# Designing a minibinder against a DUF3791 domain-containing protein

The target is a DUF3791 domain-containing protein from Eubacteriales, possibly a single domain of it.

Target sequence: MSREENVLNMQITIANTMKQEWNIDFCEVSELLDKYDLLPYIDTCYETYNSMGIYGILQDLKSYMNAIEGVV

Starting binder: MSKVNANKSAVKLAADLVKQAIRRIKSDKEPDPKVIKLVIRLIMRFIRDLRNDGEMDDDETDDIIEYLIDEFEKSFDSSERKYIRRFRKKRR

Predicted starting complex, target first:
């Protein structure tokens, strides 16, 4: 499989898991993806994320978004 | 035809995935038509899963699939566009 295909599959999996685990709807998922530019970020992190469990990935995304907001 | 109801949560997410997938493919110097085909299939599968799960109705599904095809057609050259158009016909 190509990297592009694998990255897209990961982005879809992450979006689904964000909805489920954070108890938000897909509108809120989309808003977060846009606000923090998470789709390109996931692309950049793909090789690292590919060796992680999905909940570890979500924890990293939350830490990333918090760092952008300057929240401790 | 390009009017996608952006206020629907699943429709907006699918549109964002289309835009990002196109951006990623175009960042390569020469996009592989096989990759374009597989990416379109993956996004279409996700859209249909959303419909089957009740996140979209049939009209929203048709609209976002047409948006997907239109965005891919206008983003790639004439050799890829002819292949991309076959997805629209396949949906009839």
């Amino acid at each position: 499989m190509s990297r592009e295909e694998n990255v897209l599959n990961m982005q879809i999996t992450i979006a689904n898991t964000m909805k489920q685990e954070w108890n938000i709807d897909f509108c809120e998922v989309s808003e977060l993806l846009d606000k923090y530019d998470l789709l390109p970020y996931i692309d950049t992190c793909y090789e690292t994320y590919n060796s992680m469990g999905i909940y570890g990935i979500l924890q990293d995304l939350k830490s990333y978004m918090n760092a952008i907001e300057g929240v401790v | 035809m390009s009017k996608v109801n952006a206020n629907k949560s699943a429709v907006k997410l699918a549109a964002d995935l289309v835009k990002q997938a196109i951006r990623r493919i175009k960042s390569d110097k020469e996009p592989d038509p096989k990759v374009i085909k597989l990416v379109i299939r993956l996004i279409m599968r996700f859209i249909r899963d959303l419909r089957n799960d009740g996140e979209m109705d049939d009209d929203e599904t048709d609209d976002i699939i047409e948006y997907l095809i239109d965005e891919f057609e206008k983003s790639f050259d004439s050799s890829e566009r002819k292949y991309i158009r076959r997805f629209r016909k396949k949906r009839r």

Every structure described here, and every gain, loss or tie in binding, is a computational estimate rather than a measurement.

## Round 1: L13F+Q20H+V35I+I43T

Due to L13F+Q20H+V35I+I43T, the predicted interaction is undermined. In the starting binder, Leu13 rests on the target's Ala15 and Phe26, Gln20 on Leu39 and Pro40, Val35 on Ser2 and Glu4, and Ile43 on Leu8. The changes reshape all four contacts, and threonine brings a hydroxyl to a nonpolar one. The variant has no reliable pose, so the cause is uncertain. The starting binder stays.

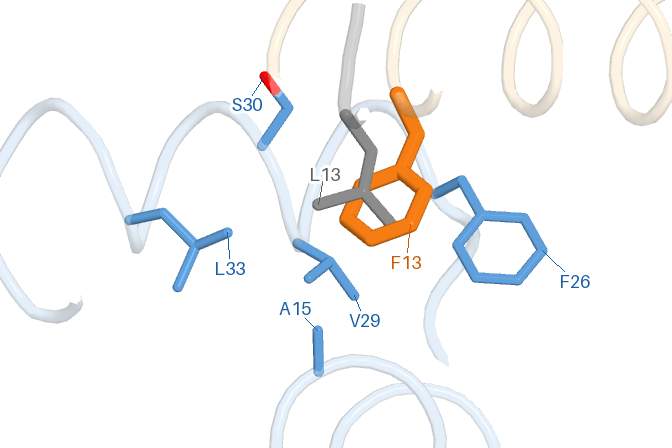
L13F near target Ala15, Phe26 and Leu33, with the old side chain gray, the new one orange and target residues blue. The close-ups each come from a single predicted structure, whose polar contacts are dashed; only those that persist from model to model count as bonds in the text.

## Round 2: A10W+D16Q+V39S+R45H

Here is what A10W+D16Q+V39S+R45H does to the starting binder: it lowers predicted affinity. Binder Ala10 and Arg45 only graze the target. Replacing Asp16 should ease repulsion from the target's Asp34, but serine at 39 offers less nonpolar surface to the target's Leu8 than valine does. No dependable pose shows which effect matters, and the set is dropped.

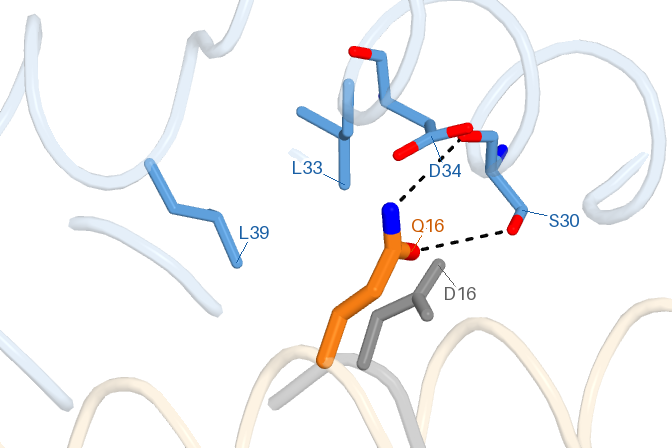
D16Q beside target Ser30, Leu33, Asp34 and Leu39.

## Round 3: A10F+Q20M+V35T+L42W

If A10F+Q20M+V35T+L42W were made, binding would probably be severely compromised. Leu42, on the binder's second helix, fits against the target's Leu8, Asn9 and Ile12. Tryptophan may crowd that site, as may phenylalanine at position 10 beside the target's Phe26. With the complex unresolved, neither can be singled out, and nothing is kept.

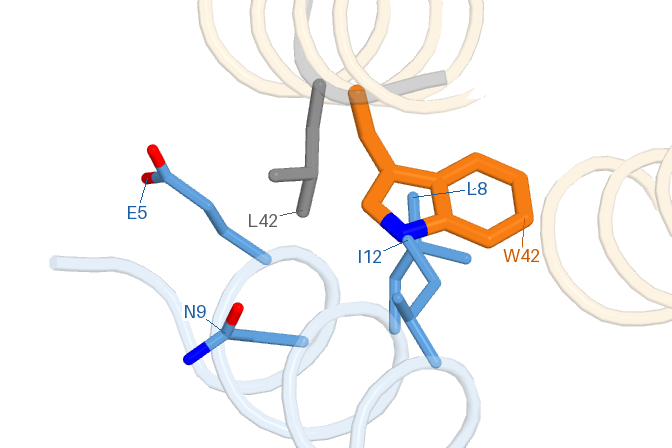
L42W laid onto the earlier design's pose, with target Glu5, Leu8, Asn9 and Ile12.

## Round 4: R24V

Predicted binding to the target, given R24V, drops. Arg24, on the binder's first helix, packs against the target's Asp43 and forms a salt bridge with it, while lying near the like-charged Arg3. Valine has neither the reach nor the charge for that bridge. Although the variant's pose is uncertain, this lone change suggests that the attraction outweighs the repulsion. Arginine stays.

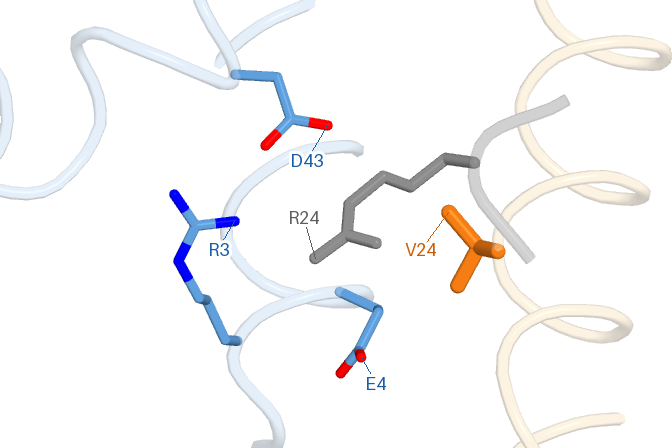
R24V with target Arg3, Glu4 and Asp43.

## Round 5: L17H+R24L+L42R+E55K

The prediction places L17H+R24L+L42R+E55K far below the best design so far. The set removes both partners that bridge from binder Arg24 and Glu55 to the target's Asp43 and Lys19. It also puts polar groups where binder Leu17 and Leu42 flank the target's Ile12. Any of these could contribute, but no convincing pose emerges and the set is discarded.

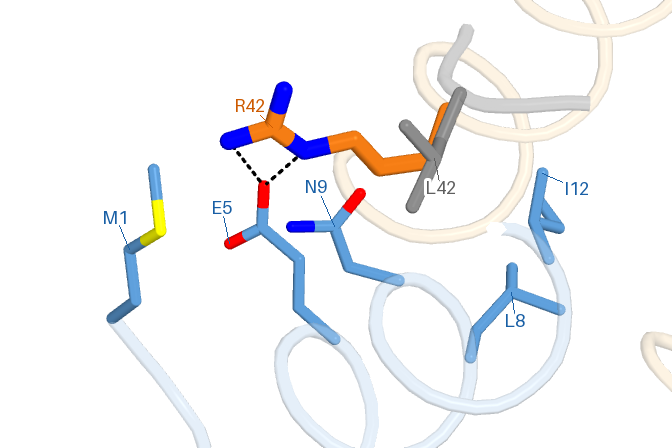
L42R among target Glu5, Leu8, Asn9 and Ile12.

## Round 6: D16R+L17S+R24N+E55F

Due to D16R+L17S+R24N+E55F, the modelled interaction is badly undermined. Arginine at binder position 16 could in principle pair with the target's Asp34. However, serine removes most of the side chain with which Leu17 covers the target's Ile12 and Leu39, and Arg24 is lost again. The new contacts cannot be established, and the starting binder remains.

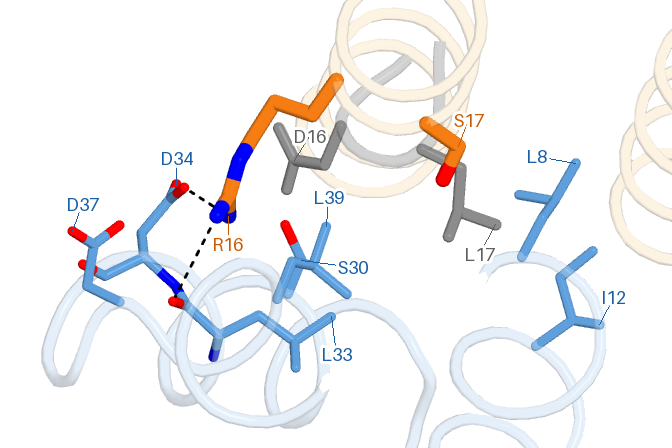
D16R+L17S near target Ile12, Leu33, Asp34 and Leu39.

## Round 7: S9M+A10I+L38E+E55G

The effect of S9M+A10I+L38E+E55G is to lower predicted affinity. Binder Ser9 and Ala10 are small residues beside the target's Phe26, and both grow. Binder Leu38 leans on the target's Glu5, so glutamate there would bring two negative charges together. Crowding and repulsion are plausible, though unconfirmed without a trustworthy pose. These changes are set aside.

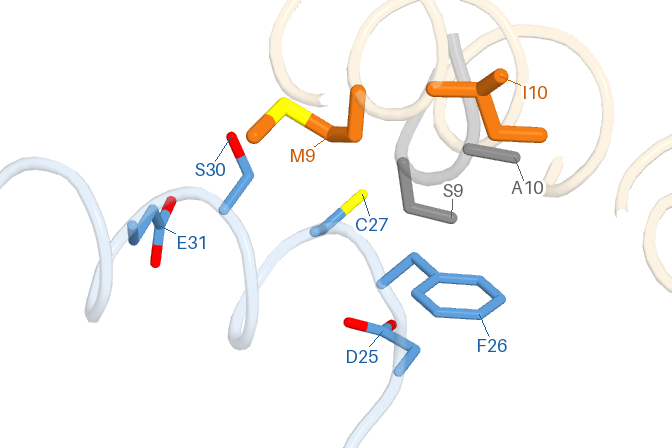
S9M+A10I near target Phe26, Cys27 and Ser30.

## Round 8: D28E+V39R

If D28E+V39R were made, binding would probably be compromised. Lengthening binder Asp28 preserves its negative charge near the target's Glu4. Arginine replaces Val39, a compact nonpolar partner for the target's Leu8, with a long charged chain. That seems the likelier cost, but the pose is unsettled and the changes are not separated. Neither is retained.

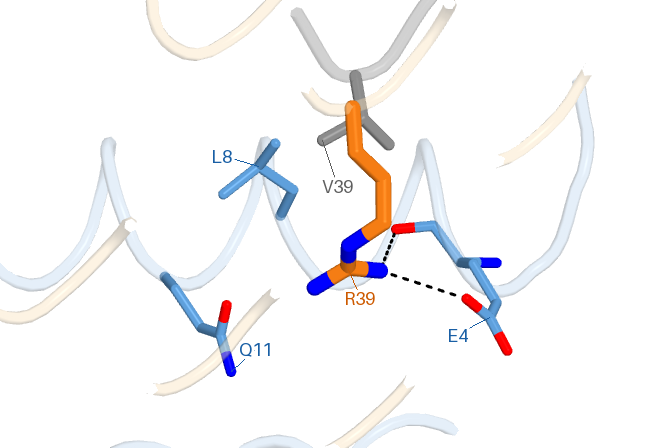
V39R with target Glu4, Leu8 and Gln11.

## Round 9: L13W+D16T+L17S+E55V

Expected binding, given L13W+D16T+L17S+E55V, drops sharply. Two leucines on the binder's first helix change in opposite directions: Leu13 grows beside the target's Ala15 and Phe26, while Leu17 shrinks beside Ile12 and Leu39. A bulge next to a hollow may spoil the fit, though the model finds no firm placement. The starting binder is kept.

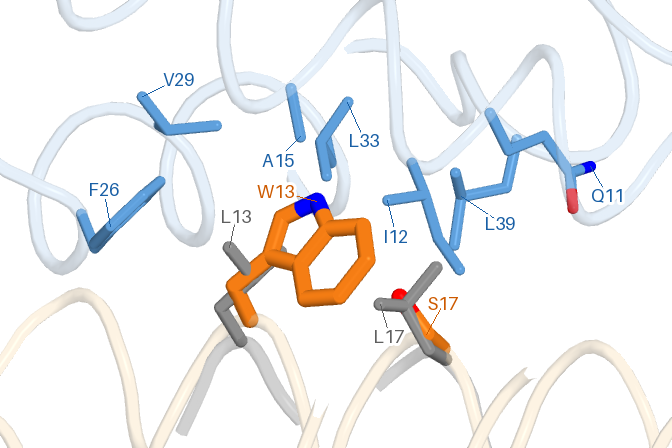
L13W+L17S laid onto the earlier design's pose, near target Ile12, Ala15, Phe26 and Leu39.

## Round 10: A10L+E55A

The calculation puts A10L+E55A far below the best design so far. Both binder positions border the target's Phe26. Leucine adds bulk where Ala10 scarcely makes contact, and alanine gives up Glu55's packing and its salt bridge to the target's Lys19. No reliable pose apportions the loss, and the pair is dropped.

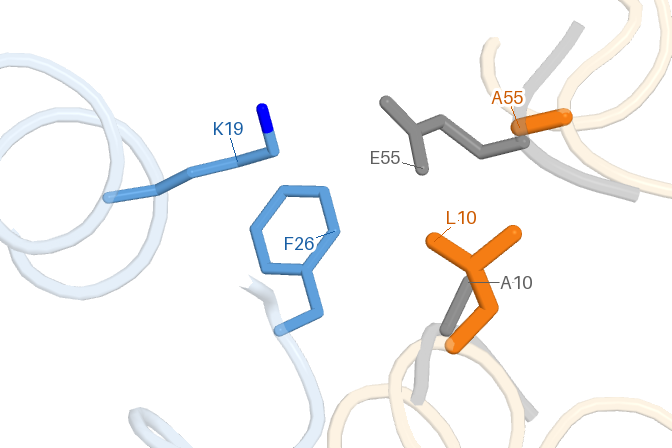
A10L+E55A laid onto the earlier design's pose, with target Lys19 and Phe26.

## Round 11: I25L+L42Q

Due to I25L+L42Q, the predicted interaction is greatly reinforced. Binder Ile25 has no consistent target contact, whereas leucine, branching farther from the backbone, packs against the target's Glu4. Binder Gln42 gives up leucine's packing on the target's Asn9 and Ile12, keeps Leu8, and hydrogen-bonds to the backbone of Glu5.

Glutamine may suit this partly polar site because it combines a short carbon stem with an amide tip, without the bulk of tryptophan or the charge of arginine. The credit belongs to the pair, and both changes are carried forward.

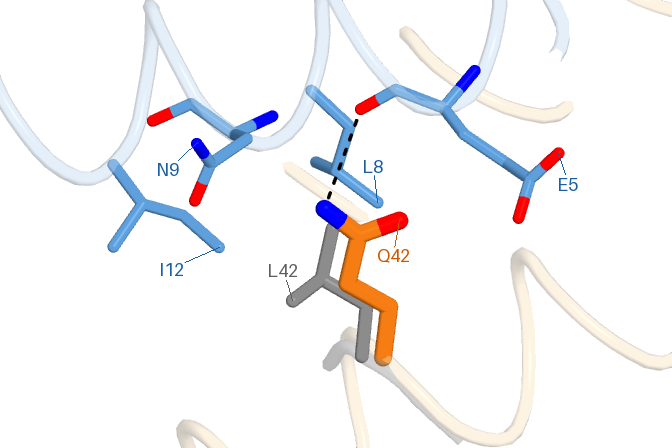
L42Q with target Glu5, Leu8, Asn9 and Ile12.

## Round 12: V35T+L38K+R41E+I69F

Here is what V35T+L38K+R41E+I69F does: it raises predicted affinity. Binder Lys38 packs on the target's Glu5 as leucine did, and its positive charge may complement this acidic stretch, although no salt bridge appears. Binder Thr35 only brushes the target's Ser2 and Glu4, where valine packed on Ser2. Positions 41 and 69 make no steady target contact before or after. The contacts explain little of the gain, and all four changes join the best design so far.

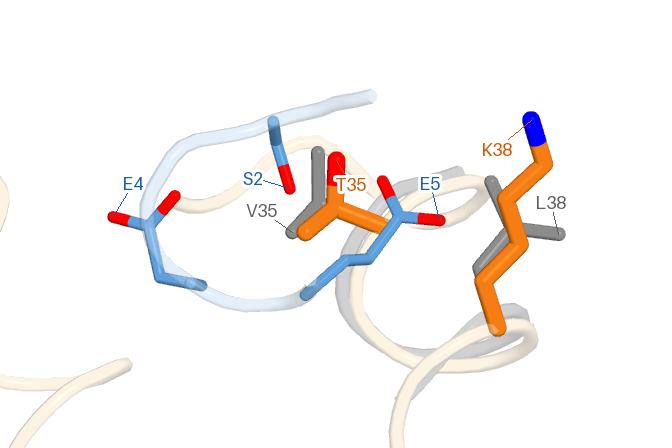
V35T+L38K beside target Ser2, Glu4 and Glu5.

## Round 13: Q20M+L50M

If Q20M+L50M were made, binding would probably be impaired. Binder Met20 keeps glutamine's contacts with the target's Leu39 and Pro40 and adds Asp43. Met50 lies on the target's Phe26 as leucine did, and binder Leu17 gains packing on the target's Ile12. These contacts do not explain the decline, though methionine's flexibility may make it costlier to hold in place. Both changes are discarded.

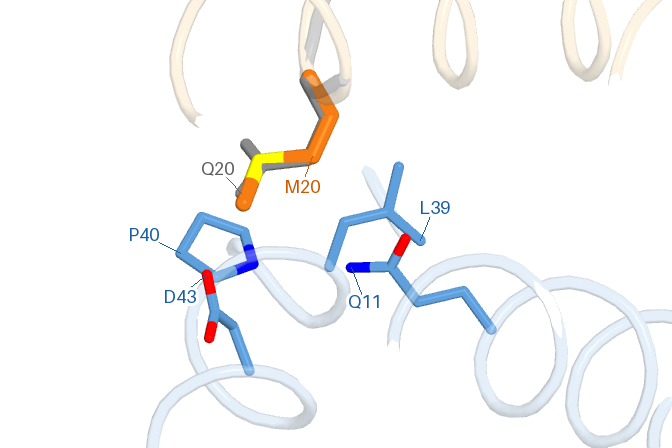
Q20M with target Gln11, Leu39, Pro40 and Asp43.

## Round 14: D16E+Q20N

Predicted binding, given D16E+Q20N, stays about level. Binder Glu16 loses aspartate's hydrogen bond to the target's Ser30 and packs against Asp34, still facing a like charge. The shorter Asn20 keeps the target's Leu39 but exchanges Pro40 for a hydrogen bond to Gln11. These trades may roughly cancel, and the round 12 design stays.

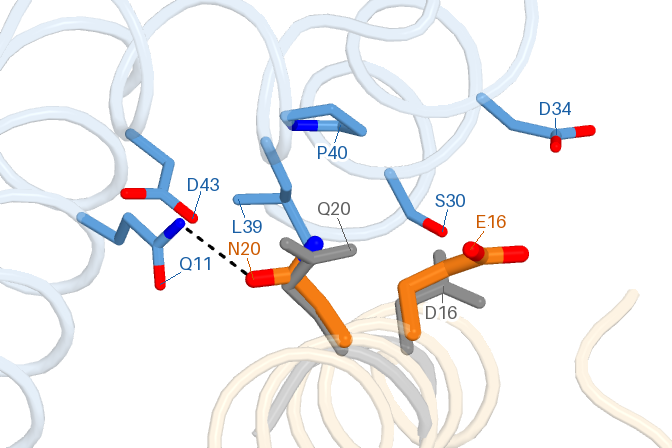
D16E+Q20N near target Gln11, Ser30, Asp34, Leu39 and Pro40.

## Round 15: A10K+K12T+L25V+F46I

The prediction ranks A10K+K12T+L25V+F46I far below the best design so far. Threonine cannot reproduce binder Lys12's salt bridge to the target's Asp34. Binder Leu25 and Phe46, which pack on the target's Glu4 and Ile12 respectively, both become smaller, while position 10 again grows. Several supports may fail together, but the resulting pose is undetermined. Nothing is carried forward.

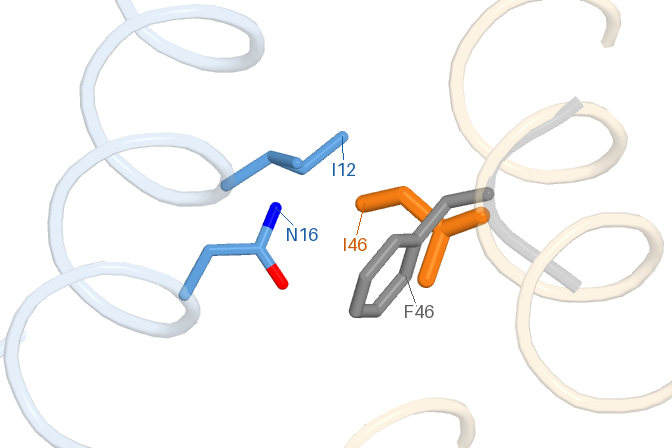
F46I laid onto the earlier design's pose, with target Ile12 and Asn16.

## Round 16: L25S+K38E+V39P+E55K

Due to L25S+K38E+V39P+E55K, the computed interaction is severely undermined. Two charge reversals set binder Glu38 by the target's Glu5 and binder Lys55 by its Lys19. Serine shortens the side chain that reaches the target's Glu4, and proline may distort the binder's second helix. These remain inferences, since no credible pose is found, and the set is dropped.

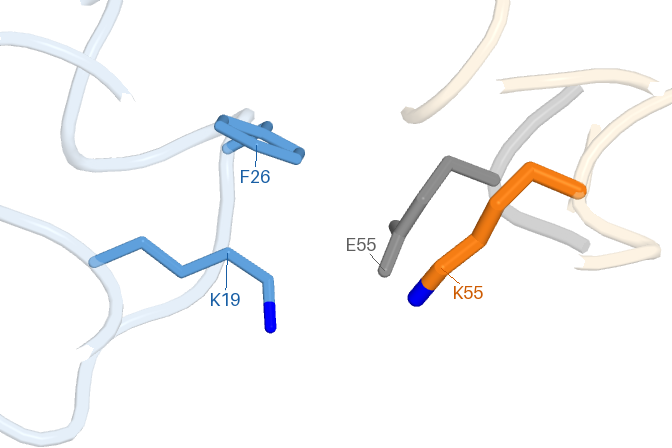
E55K laid onto the earlier design's pose, with target Lys19 and Phe26.

## Round 17: E55S

The effect of E55S is to raise predicted affinity. Serine, in a binder loop, keeps contact with the target's Phe26 but gives up the salt bridge to Lys19. Binder Asp53 takes over that bridge, and both it and Phe46 now pack on Phe26. Elsewhere, binder Leu13 and Gln42 lose packing on the target's Ala15 and Glu5 respectively.

A small polar residue may let its neighbours settle around the aromatic ring. Smallness alone is not shown to suffice, since glycine and alanine here belong to losing sets, albeit alongside other changes. E55S is kept.

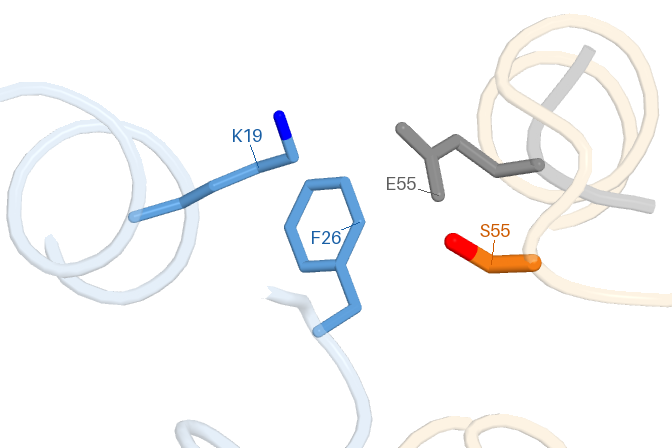
E55S with target Lys19 and Phe26.

## Round 18: S9P+P33L

If S9P+P33L were made, binding would probably be greatly compromised. The backbone of binder Ser9 hydrogen-bonds to the target's Ser30. Proline, which has no backbone NH and restricts the loop's shape, loses that bond and packs on the target's Cys27 instead. Binder Lys12 gains packing on the target's Asp34. Position 33 has no steady target contact in either form, but could affect the binder's second helix. The lost bond is a plausible cause, and neither change is kept.

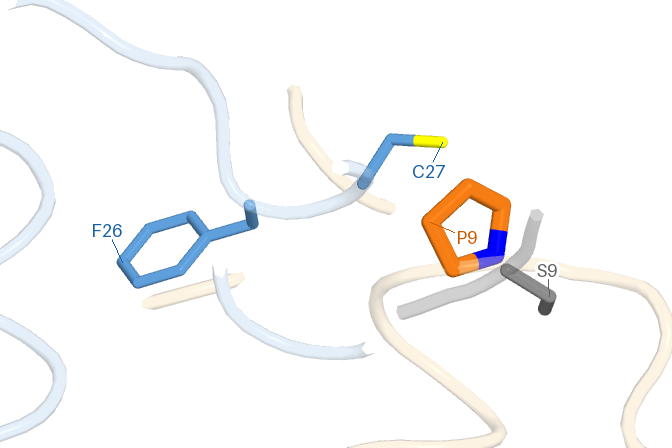
S9P with target Phe26 and Cys27.

## The resulting design

The best design overall comes from round 17 and carries I25L+V35T+L38K+R41E+L42Q+E55S+I69F. It has a confidently modelled interface and is predicted to bind far better than the starting binder.

Final binder: MSKVNANKSAVKLAADLVKQAIRRLKSDKEPDPKTIKKVIEQIMRFIRDLRNDGSMDDDETDDIIEYLFDEFEKSFDSSERKYIRRFRKKRR

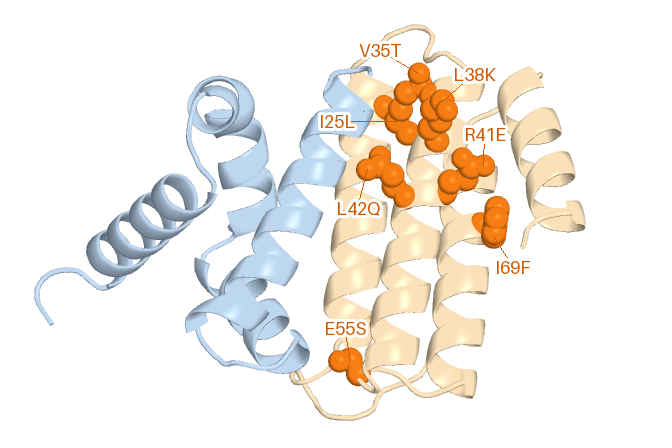
The whole final complex, with the target pale blue, the binder pale orange and side chains that differ from the start as orange spheres.

## What this target wants from a binder

The predictions favor nonpolar cover for the target's hydrophobic residues: binder Val39 and Ile43 on Leu8, Leu17 on Leu39, and Phe46 and Leu50 around Phe26, with Phe46 also reaching Ile12. They favor leucine at binder position 25, against the target's Glu4, together with glutamine at 42, against Leu8.

Around this packing, the favored binder pairs opposite charges: its Arg24 with the target's Asp43, Lys12 with Asp34, and Asp53 with Lys19, while Lys38 lies against Glu5. In the final model, Arg24 also hydrogen-bonds to the target's Gln11, and the backbones of binder Ser9 and Leu13 bond to Ser30. Position 20 accommodates an amide beside the target's Leu39, and position 55 favors serine over glutamate. Only Arg24 and Ser55 are supported by single changes.

The predictions weigh against removing Arg24 and, less certainly because the changes come in groups, against enlarging binder positions 9, 10 and 13, making 17 or 39 polar, placing an acid at 38, or putting tryptophan or arginine at 42. Added contacts alone do not ensure better predicted binding.